The target was a DUF4259 domain-containing protein from a Myxococcales bacterium, possibly a single domain of it. The site was largely helical, centered on the target's A74 to M82 and the preceding loop, with T31, Q34 and R115 among its flanking residues.

Target sequence: MGVWGSGNLDSDGALDAVAERSGELIERIWTALQTSTSWEADESEHDELFVDLEWLLAADAGGCLSVWNMPPLAALEPVLAMWLEGWSAYYDGLAGPEFKAERRGVIDATFQRLRELSQRRDEQRAE

Starting nanobody: QVQLVESGGGLVQPGGSLRLSCAASGFTISSAIMGWYRQAPGKQRELVARFFNEDFTFYADSVKGRFTISGDNAKNTVYLQMNSLKPEDTAVYYCNALYLKSAGSRKADQYWGQGTQVTVSS

Modelled complex:
């Protein structure tokens, strides 16, 4: 049965589209996290990464995200650690360490929510 | 104690194939993200392929469909099968390992091999 309710996501076609779009967004984020090898004091080259992360997290909150294609948590953690090491070594905090610390807090919170998606992916694949 | 030893490089004609090997010691490859990078003269080192646990692979667009990364946990060895080689694939290829230093840590260690030269020339 391809449709089971009147909601916008209450069909097989809608859920297939959710899965496809989730996978495309996840792949873009995962690629960016792994290929960020150039670090500058100005982090504007990462603006698109953080926009994509906001979209991912908003889609999850709205029930519009499939986590199936998230990286496993065991793969995500070392990638985030290396990304944060690069960021911390090169970001200058817009001439102030207080702003750098505030920005780091936002990034840490964002990455923690990303870890939770990978945890859910791991749980789903274990079943 | 961690050591990555690459082998299998060499001279090959365009359209040919090579298989690179990376023998790892000091850690278990199944607990790490294993990868291959390459660096051509005058260029920055670029990621070619990465692999975690057979379920998650990544390939640079320039090698998709031609290169395959794989692992053999029993030999603790990672491979890069390179087919349909082109002159632009000429580079030193480096094995790379990325893993957490200890269980529960959010600190990662990264290790590099010494590299193996691949030359594609007619």
């Amino acid at each position: 049965m391809g449709v089971w309710g009147s909601g916008n996501l209450d069909s097989d076609g809608a859920l297939d589209a959710v899965a496809e779009r989730s996978g495309e967004l996840i792949e873009r984020i995962w690629t960016a996290l792994q290929t960020s090898t150039s670090w500058e004091a100005d982090e504007s080259e990462h603006d698109e990464l953080f926009v994509d992360l906001e979209w991912l997290l908003a889609a999850d909150a709205g029930g519009c995200l499939s986590v199936w294609n998230m990286p496993p948590l065991a793969a995500l953690e070392p990638v985030l650690a290396m990304w944060l090491e690069g960021w911390s070594a090169y970001y200058d905090g817009l001439a102030g360490p207080e702003f750098k610390a505030e920005r780091r807090g936002v990034i840490d919170a964002t990455f923690q929510r990303l870890r939770e998606l990978s945890q859910r992916r791991d749980e789903q694949r274990a079943e | 104690q961690v050591q990555l030893v690459e082998s299998g490089g060499g001279l090959v004609q365009p359209g040919g194939s090579l298989r690179l090997s990376c023998a790892a010691s000091g850690f278990t490859i199944s607990s790490a993200i294993m990868g291959w990078y390459r660096q051509a003269p005058g260029k920055q080192r670029e990621l070619v392929a990465r692999f975690f646990n057979e379920d998650f692979t990544f390939y640079a667009d320039s090698v998709k469909g031609r290169f395959t990364i794989s692992g053999d946990n029993a030999k603790n060895t990672v491979y890069l099968q390179m087919n349909s080689l082109k002159p632009e694939d000429t580079a030193v290829y480096y094995c790379n390992a990325l893993y957490l230093k200890s269980a529960g840590s959010r600190k990662a260690d990264q290790y590099w091999g010494q590299g193996t030269q691949v030359t594609v020339s007619s």

All structures were modeled, so every effect on binding described here is a prediction. Residues are numbered sequentially along each chain, not by an antibody scheme.

## Round 1: F52W

The binder's F52, in CDR2, rested against target P72, A74 and A75. F52W gave a poorer predicted binder than the start. Tryptophan kept the alanines but lost P72, suggesting that the larger ring fitted less well in this setting.

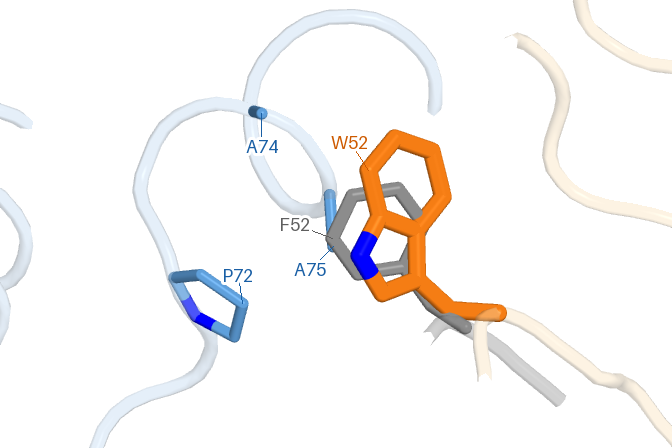
F52W beside target P72, A74 and A75, with the old side chain gray, the new one orange and target residues blue. Here and below, any dashes link polar atoms that lie close in one sampled model; the text goes by what most predictions agree on, which may be fewer bonds.

## Round 2: A108S

In CDR3, A108 touched target P78. With A108S, the design was a poorer predicted binder. Serine hydrogen-bonded to target E85 but left P78, and binder F56 lost target M70. The polar bonds may not have repaid the lost packing.

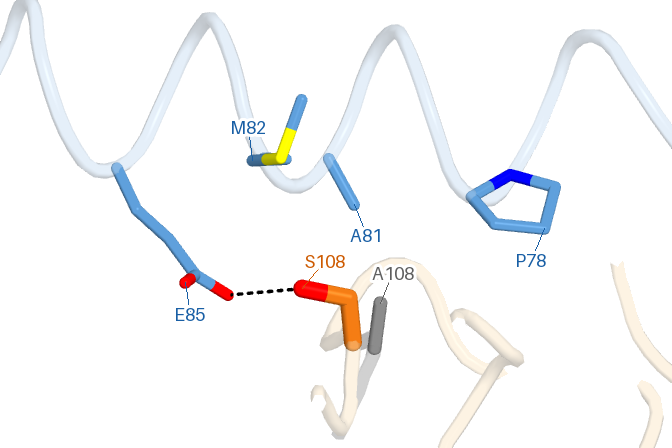
A108S with target P78, A81, M82 and E85.

## Round 3: A108L

A108L put leucine in place of the same alanine beside target P78. The result was a comparable predicted binder, and the start remained the current lead. Leucine extended to target A81, M82 and E85, a gain perhaps offset by binder F56 leaving M70 and binder R106 losing its hydrogen bond to Q112.

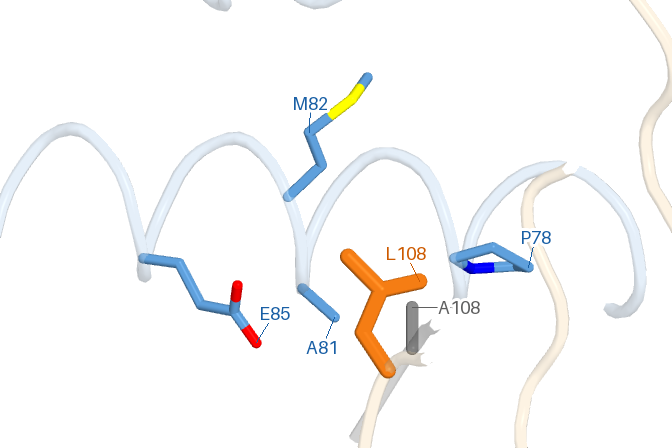
A108L with target P78, A81, M82 and E85.

## Round 4: F52W, N53D and A108L

F52 lay on target P72, A74 and A75, and A108 on P78, while N53 had no steady contact. Together, F52W, N53D and A108L made a better predicted binder, which became the current lead.

W52 now met target W30, A75 and V79, L108 packed as in round 3, and D53 made no lasting contact. Neither F52W nor A108L had helped alone, and N53D was never tried separately, so the gain could be credited only to the combination.

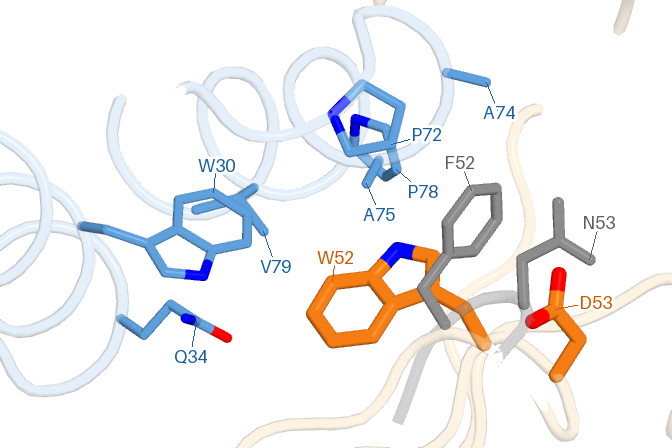
F52W and N53D with target W30, Q34, P72, A74, A75, P78 and V79.

## Round 5: L100V

L100, in CDR3, leaned on target P78. Shortening it with L100V yielded a poorer predicted binder. Valine touched both E77 and P78, but binder W52 lost target W30, and framework K64 lost a salt bridge to target E27. The cost may have come from these shifts elsewhere.

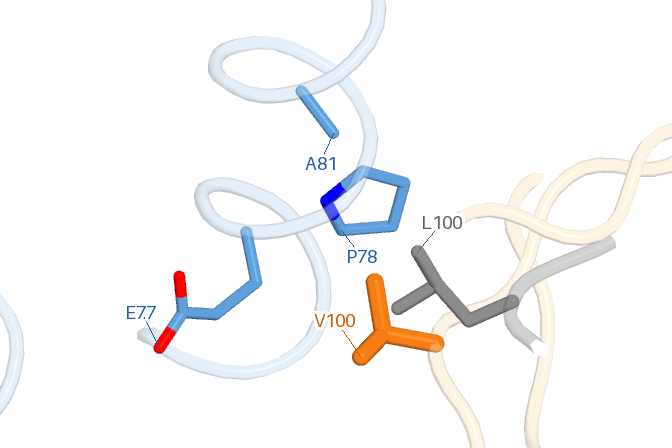
L100V with target E77, P78 and A81.

## Round 6: I33L

I33, in CDR1, also sat against target P78. I33L produced a far better predicted binder and was carried forward. Leucine contacted target W30 instead, while binder W52 moved from W30 to A74. Leucine branches farther from the backbone than isoleucine, which probably let it fit against the broad indole ring.

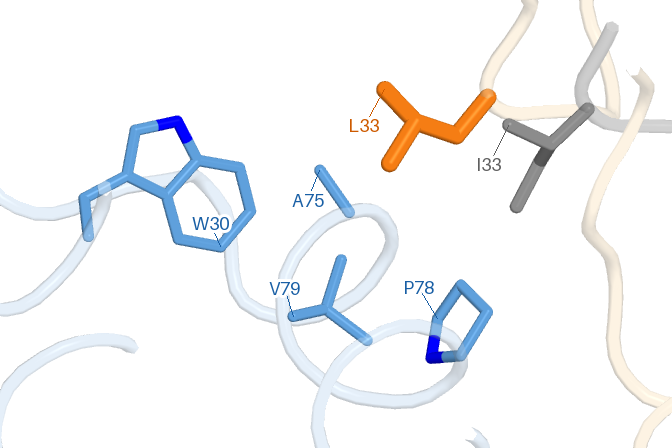
I33L with target W30, A75, P78 and V79.

## Round 7: T57K

T57, in CDR2, had no stable contact with the target. T57K was neither a better nor a poorer predicted binder, and was not kept. Framework L47 picked up target T35, but the lysine itself found no partner, consistent with a position outside the interface.

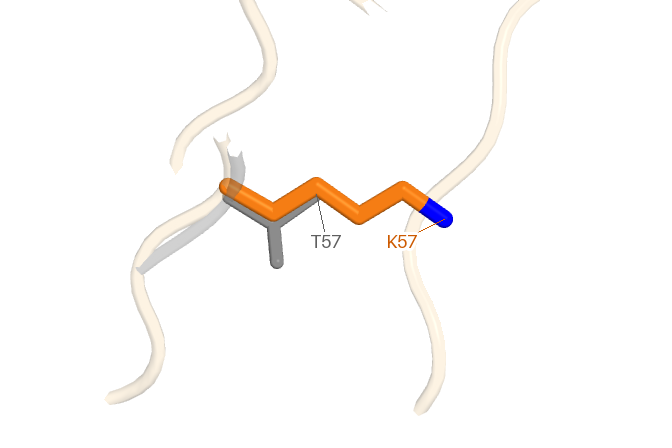
T57K, with no target residue near enough to be drawn.

## Round 8: Y99G

Y99, in CDR3, only grazed target P78. Removing its side chain with Y99G gave a better predicted binder, now the current lead. Glycine was just as marginal a contact, but neighboring L98 gained packing against P78. Less bulk or a more flexible backbone may have let the loop settle closer.

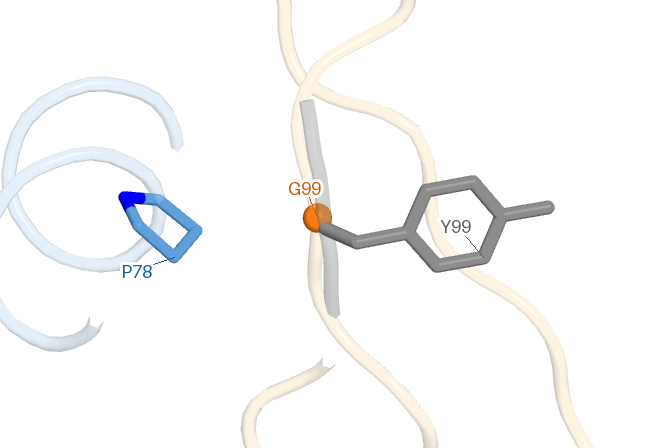
Y99G with target P78.

## Round 9: L108V

L108 spanned target P78, A81, M82 and E85. The L108V design was a poorer predicted binder. Valine retained only P78 and A81, apparently too short for the rest of this helix face, and binder R106 lost a salt bridge with target E77.

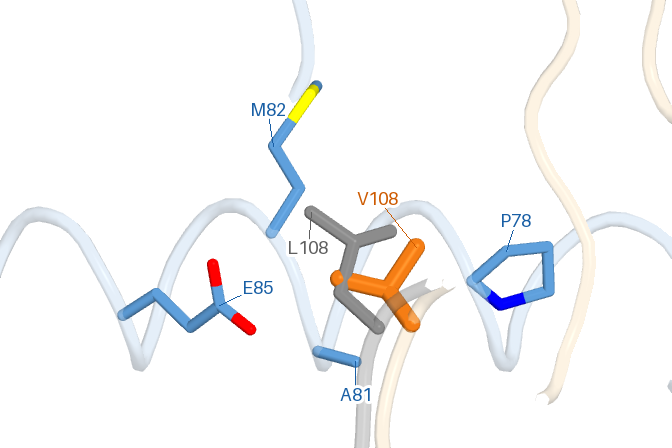
L108V with target P78, A81, M82 and E85.

## Round 10: F56S

F56, in CDR2, covered target W30, P71 and P72. F56S left a far poorer predicted binder. Serine reached only P72, and binder L33 and F58 both lost W30. Aromatic rings pack well against proline and tryptophan, and this one likely supported the whole nonpolar cluster.

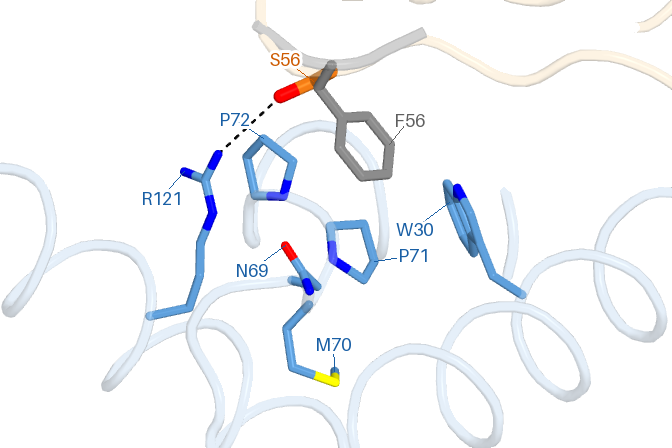
F56S with target W30, N69, M70, P71, P72 and R121.

## Round 11: R50S

R50, in CDR2, lightly brushed target Q34 and M82. A poorer predicted binder came from R50S. Yet serine hydrogen-bonded to target W30, and binder D55 gained a salt bridge to target R121. Binder F58 traded target T31 for E27, but the contacts did not clearly explain the decline.

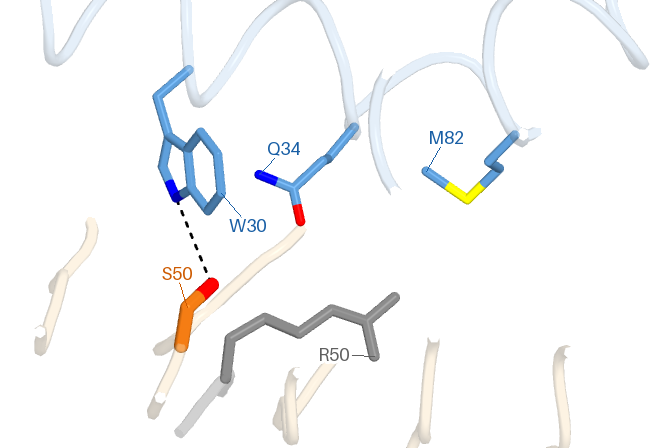
R50S with target W30, Q34 and M82.

## Round 12: L108W

L108W enlarged the leucine that lay across target P78, A81, M82 and E85. It was a far poorer predicted binder. Tryptophan lost P78, and binder R106 came away from target E77 and R115. The ring was probably bulky enough to displace this part of CDR3.

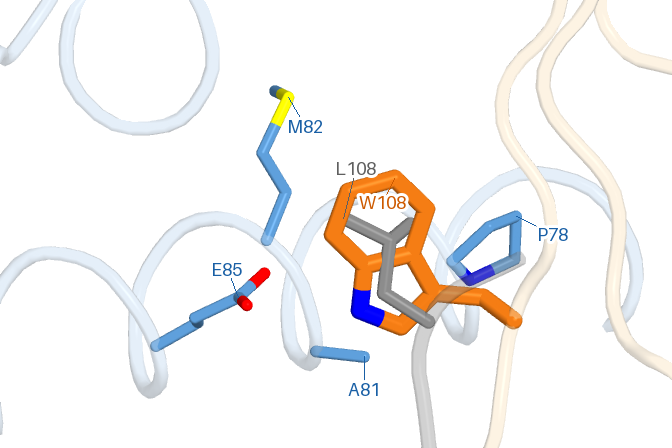
L108W with target P78, A81, M82 and E85.

## Round 13: L33P

L33 was seated against target W30. With L33P, the nanobody became a far poorer predicted binder. Proline touched target A75 and P78 instead, binder F56 and F58 lost W30 too, and the bridge from binder K64 to target E27 broke. Like isoleucine before it, proline seemed unable to engage W30 as leucine did.

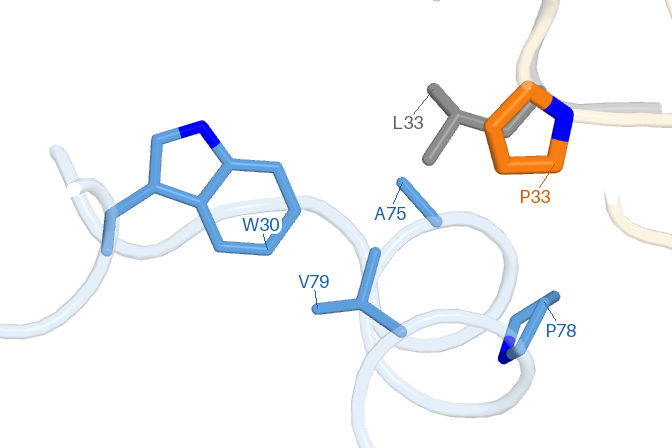
L33P with target W30, A75, P78 and V79.

## Round 14: L98F

L98, in CDR3, pressed against target P78 and M82. L98F made a poorer predicted binder. Phenylalanine kept those partners, but binder L33 and F58 lost target W30, and L47 lost Q34. The larger side chain may have nudged the nanobody off the neighboring helix.

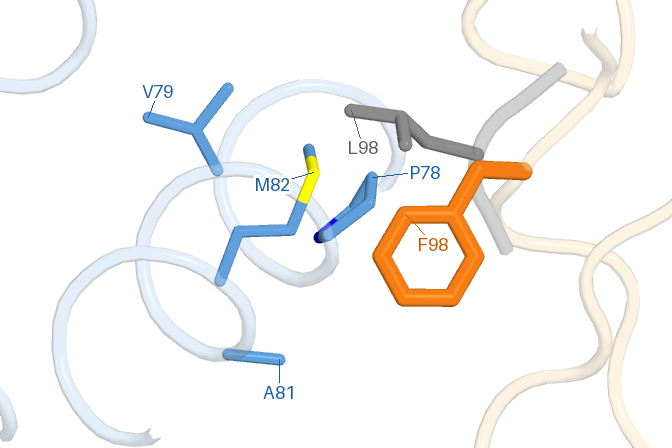
L98F with target P78, V79, A81 and M82.

## Round 15: L33I, F58L and G99A

L33 touched target W30, F58 in CDR2 touched W30 and T31, and G99 skimmed P78. Combining L33I, F58L and G99A gave a far poorer predicted binder.

I33 returned to P78 and L58 lay on T31 and Q34, so neither held W30. A99 stayed peripheral, and binder L98 lost P78. Undoing round 6 plausibly contributed, though the edits' shares could not be separated.

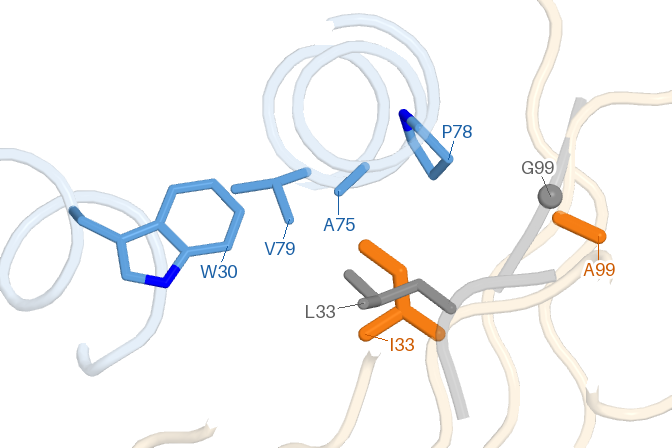
L33I and G99A with target W30, A75, P78 and V79.

## Round 16: R50P, F56Y and G99S

F56 packed against target W30, P71 and P72, whereas R50 only grazed Q34 and M82, and G99 grazed P78. The design carrying R50P, F56Y and G99S was a far poorer predicted binder.

Y56 kept the ring's partners and added a hydrogen bond to W30, while P50 and S99 hardly met the target. Binder L100 lost target E77, and R106 lost R115. Proline may have strained the strand entering CDR2, but no single edit could be blamed.

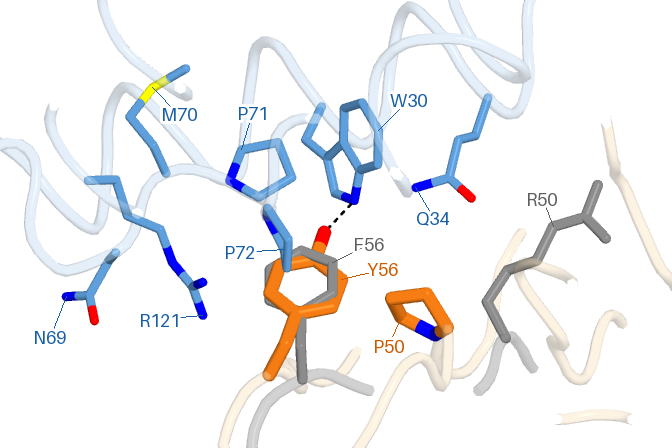
F56Y and R50P with target W30, Q34, N69, M70, P71, P72 and R121.

## Round 17: L98R, G99F and L100I

L98 contacted target P78 and M82, G99 sat at the fringe of P78, and L100 contacted E77 and P78. L98R, G99F and L100I together produced a far poorer predicted binder. The complex could not be modeled with confidence, leaving the new contacts unknown. Charge facing a nonpolar patch, renewed bulk and altered branching were all possible causes.

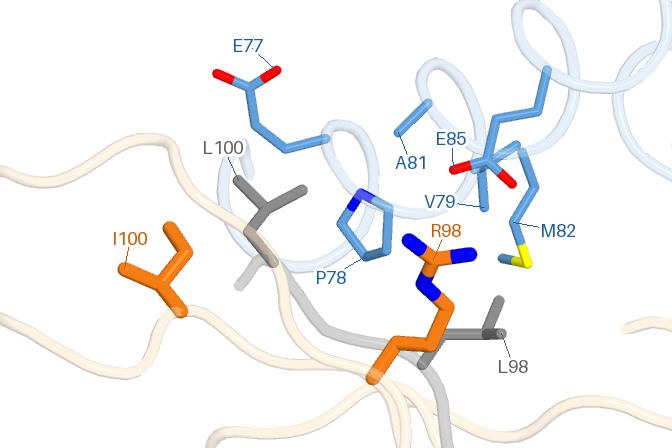
L98R and L100I with target E77, P78, V79, A81, M82 and E85.

## Round 18: R106E

R106, in CDR3, formed a salt bridge with target E77 and lay against R115 despite their like charges. Reversing its charge with R106E resulted in a poorer predicted binder. Glutamate made no steady contact, even with R115. Binder L100 lost target E77 and P78, and L108 lost M82, suggesting that the salt bridge had helped anchor the loop.

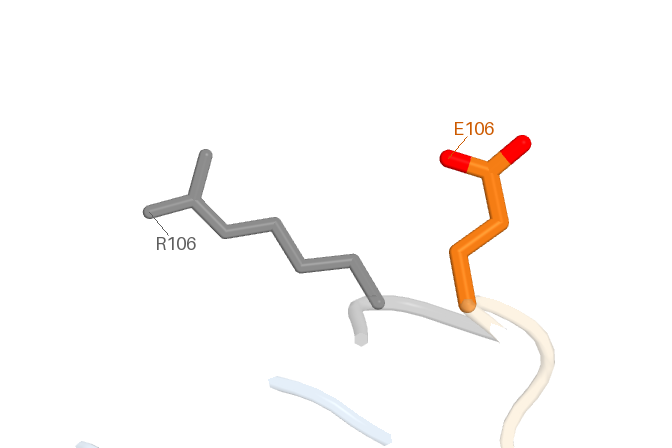
R106E, with the old binder overlaid on the new pose and no target residue near enough to be drawn.

## The final design and the target's preferences

The best design came from round 8 and carried I33L, F52W, N53D, Y99G and A108L. It was a far better predicted binder than the start, with a confidently modeled interface.

Final nanobody: QVQLVESGGGLVQPGGSLRLSCAASGFTISSALMGWYRQAPGKQRELVARFWDEDFTFYADSVKGRFTISGDNAKNTVYLQMNSLKPEDTAVYYCNALGLKSAGSRKLDQYWGQGTQVTVSS

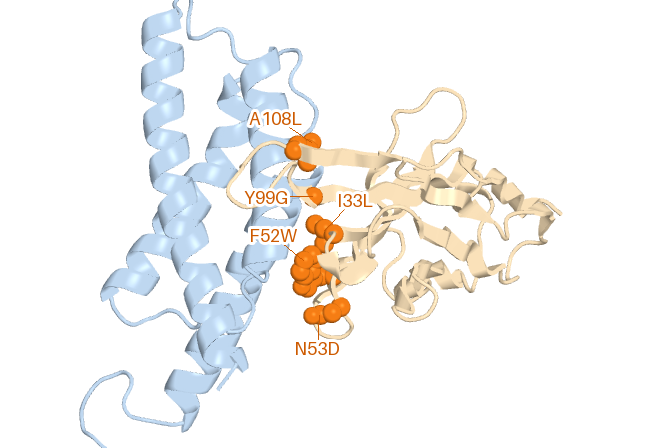
The final complex, with the target pale blue, the binder pale orange and side chains that differ from the start as orange spheres.

The predictions favored a nonpolar cluster around target W30, made of binder L33 and the aromatic rings of F56 and F58, with F56 also covering target P71 and P72. Binder W52 lay on target P72, A74 and A75, though it entered the design only alongside other edits.

Along the target helix from E77 to E85, the models preferred medium-sized aliphatic side chains, with leucine at binder positions 98, 100 and 108, and glycine over tyrosine at 99. At the edges, positive binder residues met target glutamates, R106 with E77 and K64 with E27, while framework L47 rested on target Q34 and T35.

The predictions argued against isoleucine or proline at binder position 33, serine at 50, 56 or 108, aromatic bulk at 98 or 108, valine at 100 or 108, and negative charge at 106. New hydrogen bonds did not by themselves improve predicted binding, and well-fitted packing around target W30 and P78 appeared to matter more.